Interviewer: The target is ribosomal RNA small subunit methyltransferase A from a candidate-phyla bacterium. Both the structures and the binding outcomes discussed here are computed, and none has been measured.

Target sequence: MISLPDEIRQFCRNHGLRLNTDLGQHFLLDGSILDRIIETAQLRPVDTVVEIGPGVGVLTRELLKFAGSVIAIELDARMIPLLREFTGRDPKLNVVQGNALQIAMPESPYKVVANIPYHITSPLLRHLFLESKKPPTSLTLLIQREVAERICDTKDAGMLTILVGLFGTPKIVARVPPDAFLPPPKVDSAVLHIACFAEPLADGKTIERLFKLTKIGFGQKRKMLRNTLGTFQGVAERLAGLGIEQSRRPQTLSVQEWIALARAWPDDRDG

Starting nanobody: QVQLVESGGGLVQPGRSLRLSCAASGYINPNRQRAWYRQAPGKQRELVASIVGGGVINYADSVKGRFTISRDNGKNTVYLQMNSLKPEDTAVYYCNVNNGDYWGQGTQVTVSS

Here is the predicted structure of the unmutated complex.
Amino acid sequence: MISLPDEIRQFCRNHGLRLNTDLGQHFLLDGSILDRIIETAQLRPVDTVVEIGPGVGVLTRELLKFAGSVIAIELDARMIPLLREFTGRDPKLNVVQGNALQIAMPESPYKVVANIPYHITSPLLRHLFLESKKPPTSLTLLIQREVAERICDTKDAGMLTILVGLFGTPKIVARVPPDAFLPPPKVDSAVLHIACFAEPLADGKTIERLFKLTKIGFGQKRKMLRNTLGTFQGVAERLAGLGIEQSRRPQTLSVQEWIALARAWPDDRDG
Amino acid sequence: QVQLVESGGGLVQPGRSLRLSCAASGYINPNRQRAWYRQAPGKQRELVASIVGGGVINYADSVKGRFTISRDNGKNTVYLQMNSLKPEDTAVYYCNVNNGDYWGQGTQVTVSS
Repeated sequence: MISLPDEIRQFCRNHGLRLNTDLGQHFLLDGSILDRIIETAQLRPVDTVVEIGPGVGVLTRELLKFAGSVIAIELDARMIPLLREFTGRDPKLNVVQGNALQIAMPESPYKVVANIPYHITSPLLRHLFLESKKPPTSLTLLIQREVAERICDTKDAGMLTILVGLFGTPKIVARVPPDAFLPPPKVDSAVLHIACFAEPLADGKTIERLFKLTKIGFGQKRKMLRNTLGTFQGVAERLAGLGIEQSRRPQTLSVQEWIALARAWPDDRDG
Repeated sequence: QVQLVESGGGLVQPGRSLRLSCAASGYINPNRQRAWYRQAPGKQRELVASIVGGGVINYADSVKGRFTISRDNGKNTVYLQMNSLKPEDTAVYYCNVNNGDYWGQGTQVTVSS
């Protein structure tokens, strides 16, 4: 039995694949990280998993051991035959050619488990939470460590922190150094798990207004609310009515404080 | 052995609609991916639309908003509703299962004034 790195190198060599950082693909080679991802996802035979960017299928093959169905979304059509071969043409696998940001997610319960291209982290989370009929029941993602840390940092919150916090509870479950990948990325990675709520913390109308407000509040780097939101008619009075001091910076507001502000915002003034 | 038979092609004027059907003889697991591809003269075959399970659907950019893929598992049939047809939609349309495991023989769609 050969090691995972040797198996991947041999598979790539046999199919004429060049591991090239210009393609933006980094194959996870560390079996202990794979095991951690699978353990964290808590997959059962009844589960449907959506995987974004499967590559040749290193993670996909592990998912197929535990999930009842895997839907892998792959942008590069040339990878699809390779993925199917690497996974032994497992009948539980469906490979969808396309851009995950433009594909509708399942309407039945599903989990997301993926080693995603790092540049799509934010738009993917927006797509899953804001643009899908049903958000996933959980996510287990391998992403840039810095991004995972921002998502989890409720005391120095950004827009991704608020987005994820509306839909679930994030947790970093493992830190992953560059040498776990081939080729190694330039940055550290992390395994992020999001346990999603059965319902988001606010309805869709409130969430839409919330993001209008957060875009304004976070629009100028670490400025006080008085210097961003407070410059708009009526907002200072609403902050005061909620007991939110205008001297606070947007990164200090909780998800619940943002929800309260969004609920206090009148609909007919959005116009 | 599964055989796929397309129907519903033909000659239509620009702006009109057609509905393609693909009936399968034999069993196809209802969770398996079904898809439509097309091939215009002198061009390579390209994905038009795909559907997996209960609603994972993808469209080529050139047809998004105009074409709708759907399926009826009881009839073992997949459909492509093609609205607002353009001359560049002229092609042979093929139905497909699971990234090429089965192909139909194709149905011609011609959009011409």

The first step is R32Q, in the binder's CDR1. What happens?

Designer: Predicted binding is stronger, so R32Q joins the template. In the starting model, the binder's R32 sits close to the target's R84, and both are positively charged. Q32 is neutral and makes only light contact with the target's N94. Relief from that repulsion is a plausible reason. The rest of the interface shifts too: N98 gains a side-chain hydrogen bond to R84, while the hydrogen bonds from N31 and Q33 to N94 and V95 disappear.

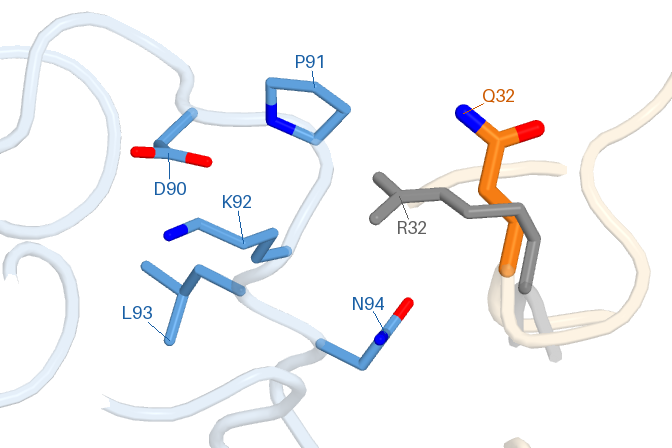
Close-up of R32Q, with the old side chain in gray, the new one in orange and target residues, including L93 and N94, in blue. These views use one predicted model apiece and draw its polar contacts as dashes; the text counts only contacts that most of the models share.

Interviewer: The next step pairs S50A in CDR2 with D101Y in CDR3. How does the pair do?

Designer: It is predicted to bind much worse, and the template stays as it was. The model finds no reliable placement for this variant. Before the change, S50 only grazes the target's V96, but D101 forms salt bridges with R84 and R89. Tyrosine has no negative charge to offer those arginines, which probably matters. Still, the mutations come together, so the damage can't be assigned to either one.

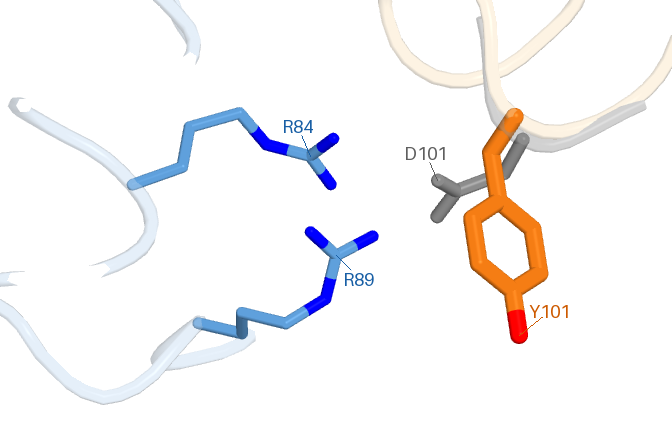
Close-up of D101Y, laid onto the earlier design's pose, with the target's R84 and R89.

Interviewer: Then comes N58P, in CDR2. Does proline work there?

Designer: No, it is expected to hurt binding badly, and the template is unchanged. N58 uses its side chain to hydrogen-bond to the backbone of the target's Q97, and it also packs against I103. Proline's side chain can't form a hydrogen bond, so losing that link is a likely factor. The predicted pose is no longer dependable, so there are no new contacts to interpret.

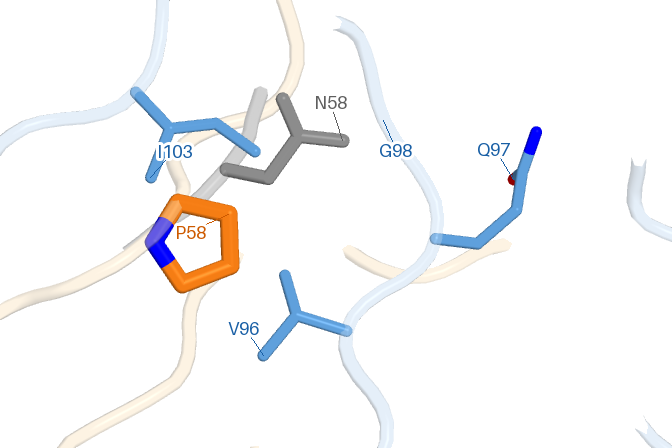
Close-up of N58P, with the target's V96, Q97, G98 and I103.

Interviewer: The same position is changed again, this time with N58S. What does serine do?

Designer: It is predicted to boost binding by a large margin, and S58 enters the template. Serine is smaller than asparagine but still polar. Its side chain keeps both the hydrogen bond to Q97's backbone and the packing on I103, so the local contacts don't explain the gain. Elsewhere, N31 and Q33 regain their hydrogen bonds to the target's N94 and V95, which may contribute. In exchange, V52 loses its packing on V96 and N98 loses its side-chain bond to R84.

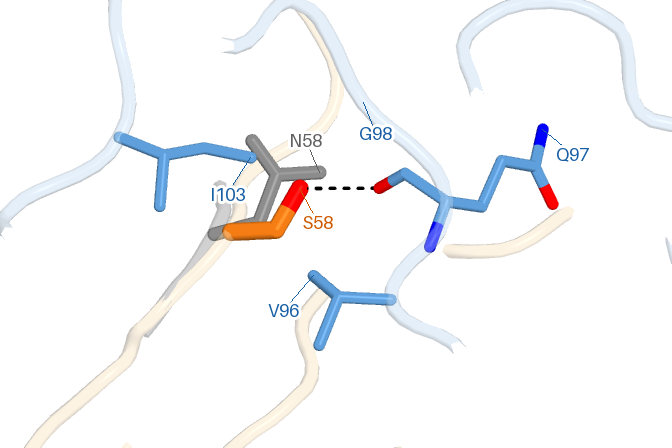
Close-up of N58S, with the target's V96, Q97, G98 and I103.

Interviewer: Now G55W, also in CDR2. Glycine has no side chain, and tryptophan has the largest. Which suits the site?

Designer: Glycine does. With W55, predicted binding is far weaker, and the template keeps G55. Glycine touches the target's A104 only lightly. The likeliest problem is bulk, since a large aromatic ring needs space that this close-fitting loop may not have. The model no longer gives a trustworthy pose, so that remains an inference.

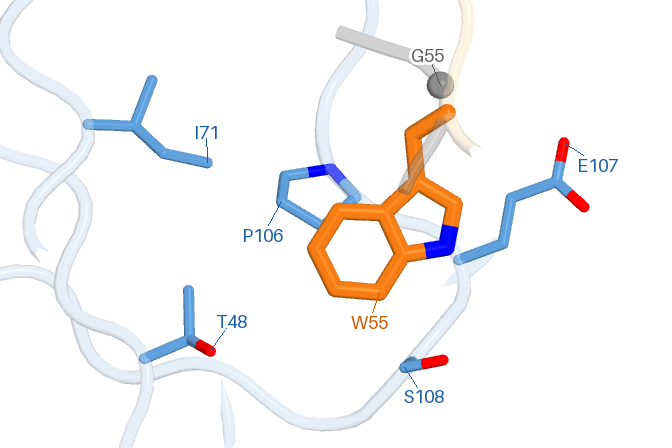
Close-up of G55W, with the target's T48, I71, P106, E107 and S108.

Interviewer: The next step combines V56I in CDR2 with N99V in CDR3. What is the outcome?

Designer: The pair is predicted to diminish binding severely, and neither mutation is kept. V56 packs on the target's I71 and P106. N99 packs on I80 and R84, and its side chain hydrogen-bonds to V95's backbone. Valine's side chain can't make that bond, which could be part of the trouble. However, this step alone can't separate the two changes, and the predicted complex is too uncertain to show what replaces the old contacts.

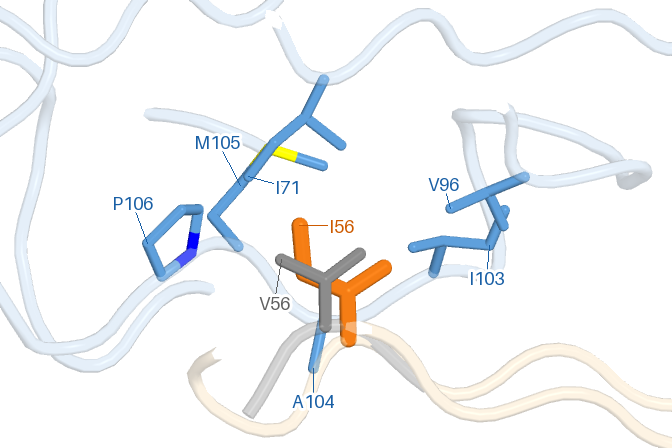
Close-up of V56I, with the target's I71, V96, I103, A104, M105 and P106.

Interviewer: Back to position 58, with S58K. Does a long, positively charged side chain help?

Designer: It is expected to hurt, and by a lot, so S58 stays. Serine bonds to Q97's backbone and rests against I103. Lysine is polar too, so polarity alone isn't enough here. Its length and charge are the probable drawbacks beside a hydrophobic residue such as I103. Once again, the model can't settle on a convincing pose.

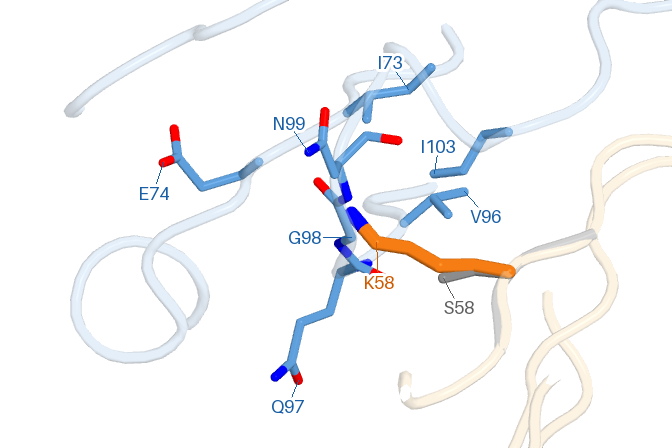
Close-up of S58K, laid onto the earlier design's pose, with target residues including V96, Q97 and I103.

Interviewer: In CDR3, the mutation is N98P. How does it fare?

Designer: Predicted binding is much weaker, and the template doesn't change. The backbone of N98 hydrogen-bonds to the target's R84, whereas P98 has only slight contact with that arginine. The neighboring N99 gains a side-chain bond to P91's backbone but loses its packing on I80 and R84, and N31's bond to N94 goes as well. Proline restricts the backbone, so it may prevent the loop from adopting the shape it had.

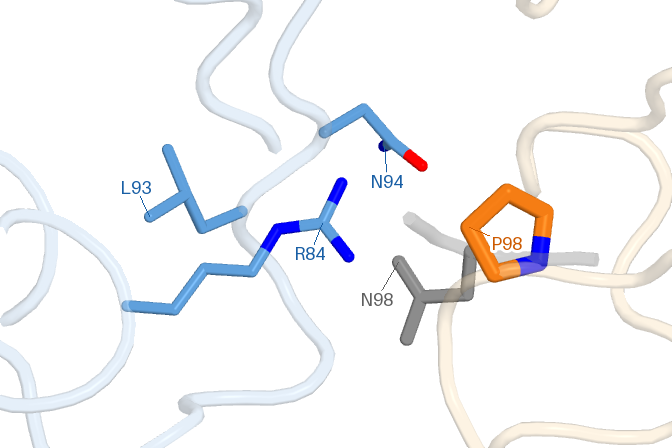
Close-up of N98P, with the target's R84, L93 and N94.

Interviewer: The next step joins Q33L in CDR1 to I57M in CDR2. Better or worse?

Designer: This pair is predicted to bind better, and both mutations enter the template. The listed contacts don't explain why. L33 keeps the backbone hydrogen bond to the target's N94, but the side-chain bond to V95's backbone and the packing on V96 are gone. M57 touches I103 and A104 as lightly as I57 did. One possibility is that a hydrophobic side chain suits the area near V96 better than a polar one, but this step can't say which mutation helps.

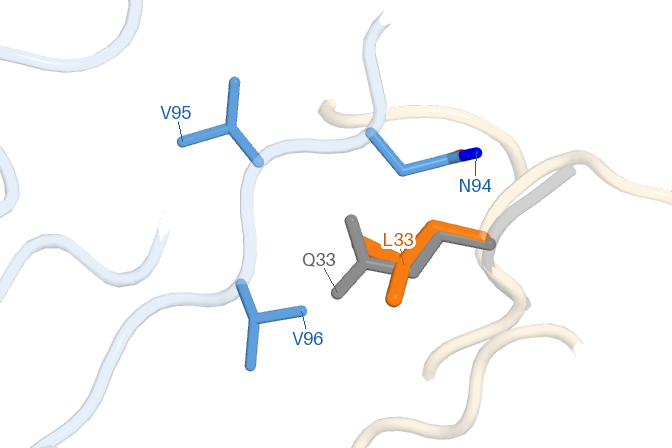
Close-up of Q33L, with the target's N94, V95 and V96.

Interviewer: V56I now appears on its own. What does it do without N99V?

Designer: It is predicted to bind worse, though not drastically so, and V56 remains. I56 still packs on the target's I71 and P106. What vanishes is a backbone-to-backbone hydrogen bond between the binder's G54 and the target's E107. Isoleucine is slightly larger than valine, and that extra size may disturb the loop.

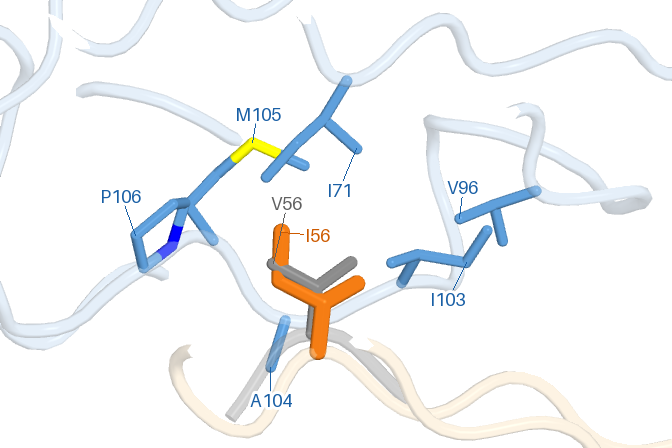
Close-up of V56I, with the target's I71, V96, I103, A104, M105 and P106.

Interviewer: Next, L33I and M57I are made together. Does the balance shift?

Designer: Hardly: predicted binding is about the same, and the template is left alone. I33 keeps the backbone bond to the target's N94 and adds packing on N94 and V96. I57 has the same light contact with I103 and A104 as M57. Leucine and isoleucine are similar in size and both hydrophobic, which fits the lack of change.

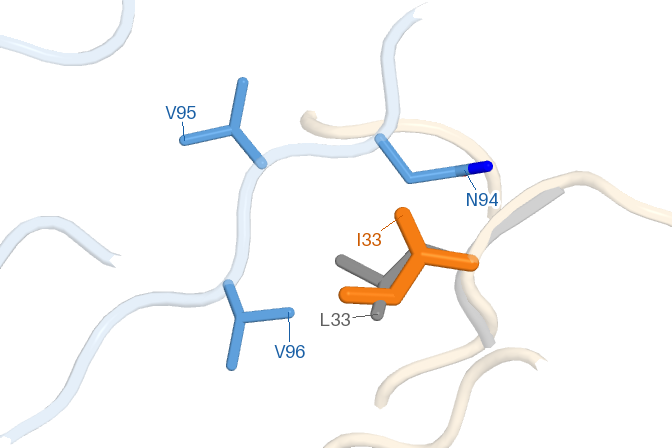
Close-up of L33I, with the target's N94, V95 and V96.

Interviewer: At position 99, the step is N99Y. Does an aromatic ring improve CDR3?

Designer: It is predicted to weaken binding greatly, so N99 stays. On contacts alone this is surprising. Y99 still packs on the target's I80 and R84, still bonds to V95's backbone, and adds packing on V95, while L33 gains contact with V96. The contacts don't account for the loss. Tyrosine's greater bulk may carry a cost that they fail to show.

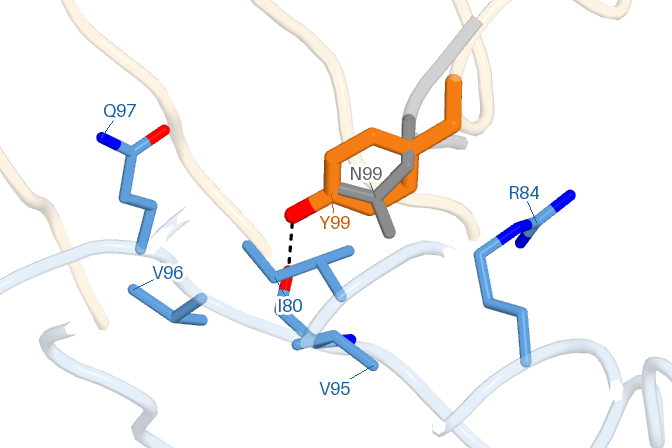
Close-up of N99Y, with the target's I80, R84, V95, V96 and Q97.

Interviewer: Position 56 returns with V56F. Does a larger hydrophobic side chain fill the site better?

Designer: It touches more, yet predicted binding is weaker, and valine is retained. F56 keeps I71 and P106 and also packs on the target's I73, V96, I103 and M105. As with isoleucine, the G54 bond to E107 is lost. Added size at 56 seems to come at that bond's expense, and the wider packing doesn't appear to compensate.

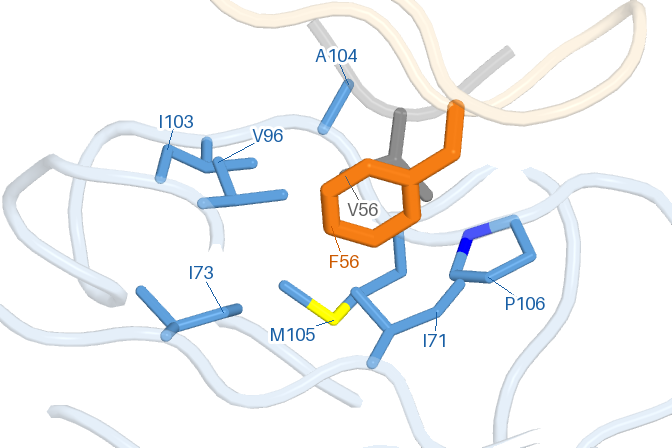
Close-up of V56F, with target residues including I71, I73, V96, I103, M105 and P106.

Interviewer: In CDR1, N31S and Q32E are made together. What do they do?

Designer: The pair is expected to hurt binding, and the template keeps N31 and Q32. S31 preserves the backbone bond to the target's N94, and E32 brushes N94 much as Q32 did. N98 gains a side-chain bond to R84, but G54 loses its bond to E107. That loss may contribute, though the share due to each mutation is unknown.

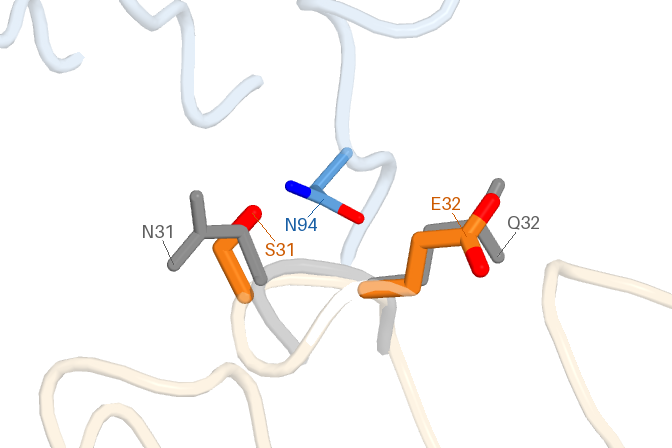
Close-up of N31S + Q32E, with the target's N94.

Interviewer: And L33I alone, with M57 left in place?

Designer: Predicted binding is essentially level with the template, which keeps L33. I33 holds the backbone bond to the target's N94 and packs on N94 and V96, as it does alongside I57. With I33 present, then, methionine and isoleucine at 57 look interchangeable. This hints that the earlier gain from Q33L + I57M owes more to position 33, although Q33L is never tested alone.

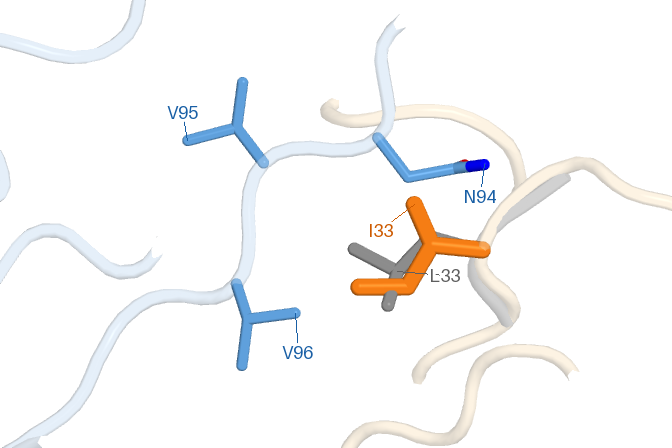
Close-up of L33I, with the target's N94, V95 and V96.

Interviewer: Which design finishes as the overall best?

Designer: It is the template carrying R32Q, N58S, Q33L and I57M, and its predicted binding is far stronger than the starting design's.

Final nanobody: QVQLVESGGGLVQPGRSLRLSCAASGYINPNQLRAWYRQAPGKQRELVASIVGGGVMSYADSVKGRFTISRDNGKNTVYLQMNSLKPEDTAVYYCNVNNGDYWGQGTQVTVSS

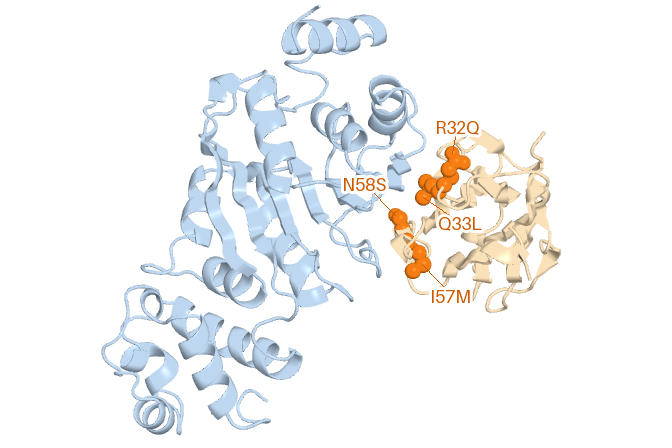
The whole final complex, with the target in pale blue, the binder in pale orange and the side chains that differ from the start as orange spheres.

Interviewer: So what does this target want from a binder?

Designer: The predictions favor close-fitting loops with modest side chains. At 58, they favor a small polar residue that bonds to Q97's backbone and rests on I103: serine beats asparagine, while proline and lysine do badly. At 56, valine is preferred on I71 and P106, since larger hydrophobic residues coincide with loss of the G54 bond to E107. G55 is best left without a side chain, as tryptophan is poorly tolerated.

In CDR3, the model favors keeping N98, whose backbone bonds to R84, and N99, which packs on I80 and R84 and bonds to V95's backbone. Proline at 98 and tyrosine at 99 both fare very badly, and so does valine at 99, though only in a pair. D101 offers a negative charge to R84, and its one replacement fails alongside S50A, so keeping it is sensible rather than proven.

In CDR1, neutral glutamine at 32 is favored over arginine near R84. Glutamate there does worse, but only together with N31S. At 33, leucine and isoleucine perform alike, and a hydrophobic residue seems preferable to glutamine, with the doubt that I57M came along too. The broader caution is that more contact isn't always better: V56F and N99Y both add packing, and both are predicted to bind worse.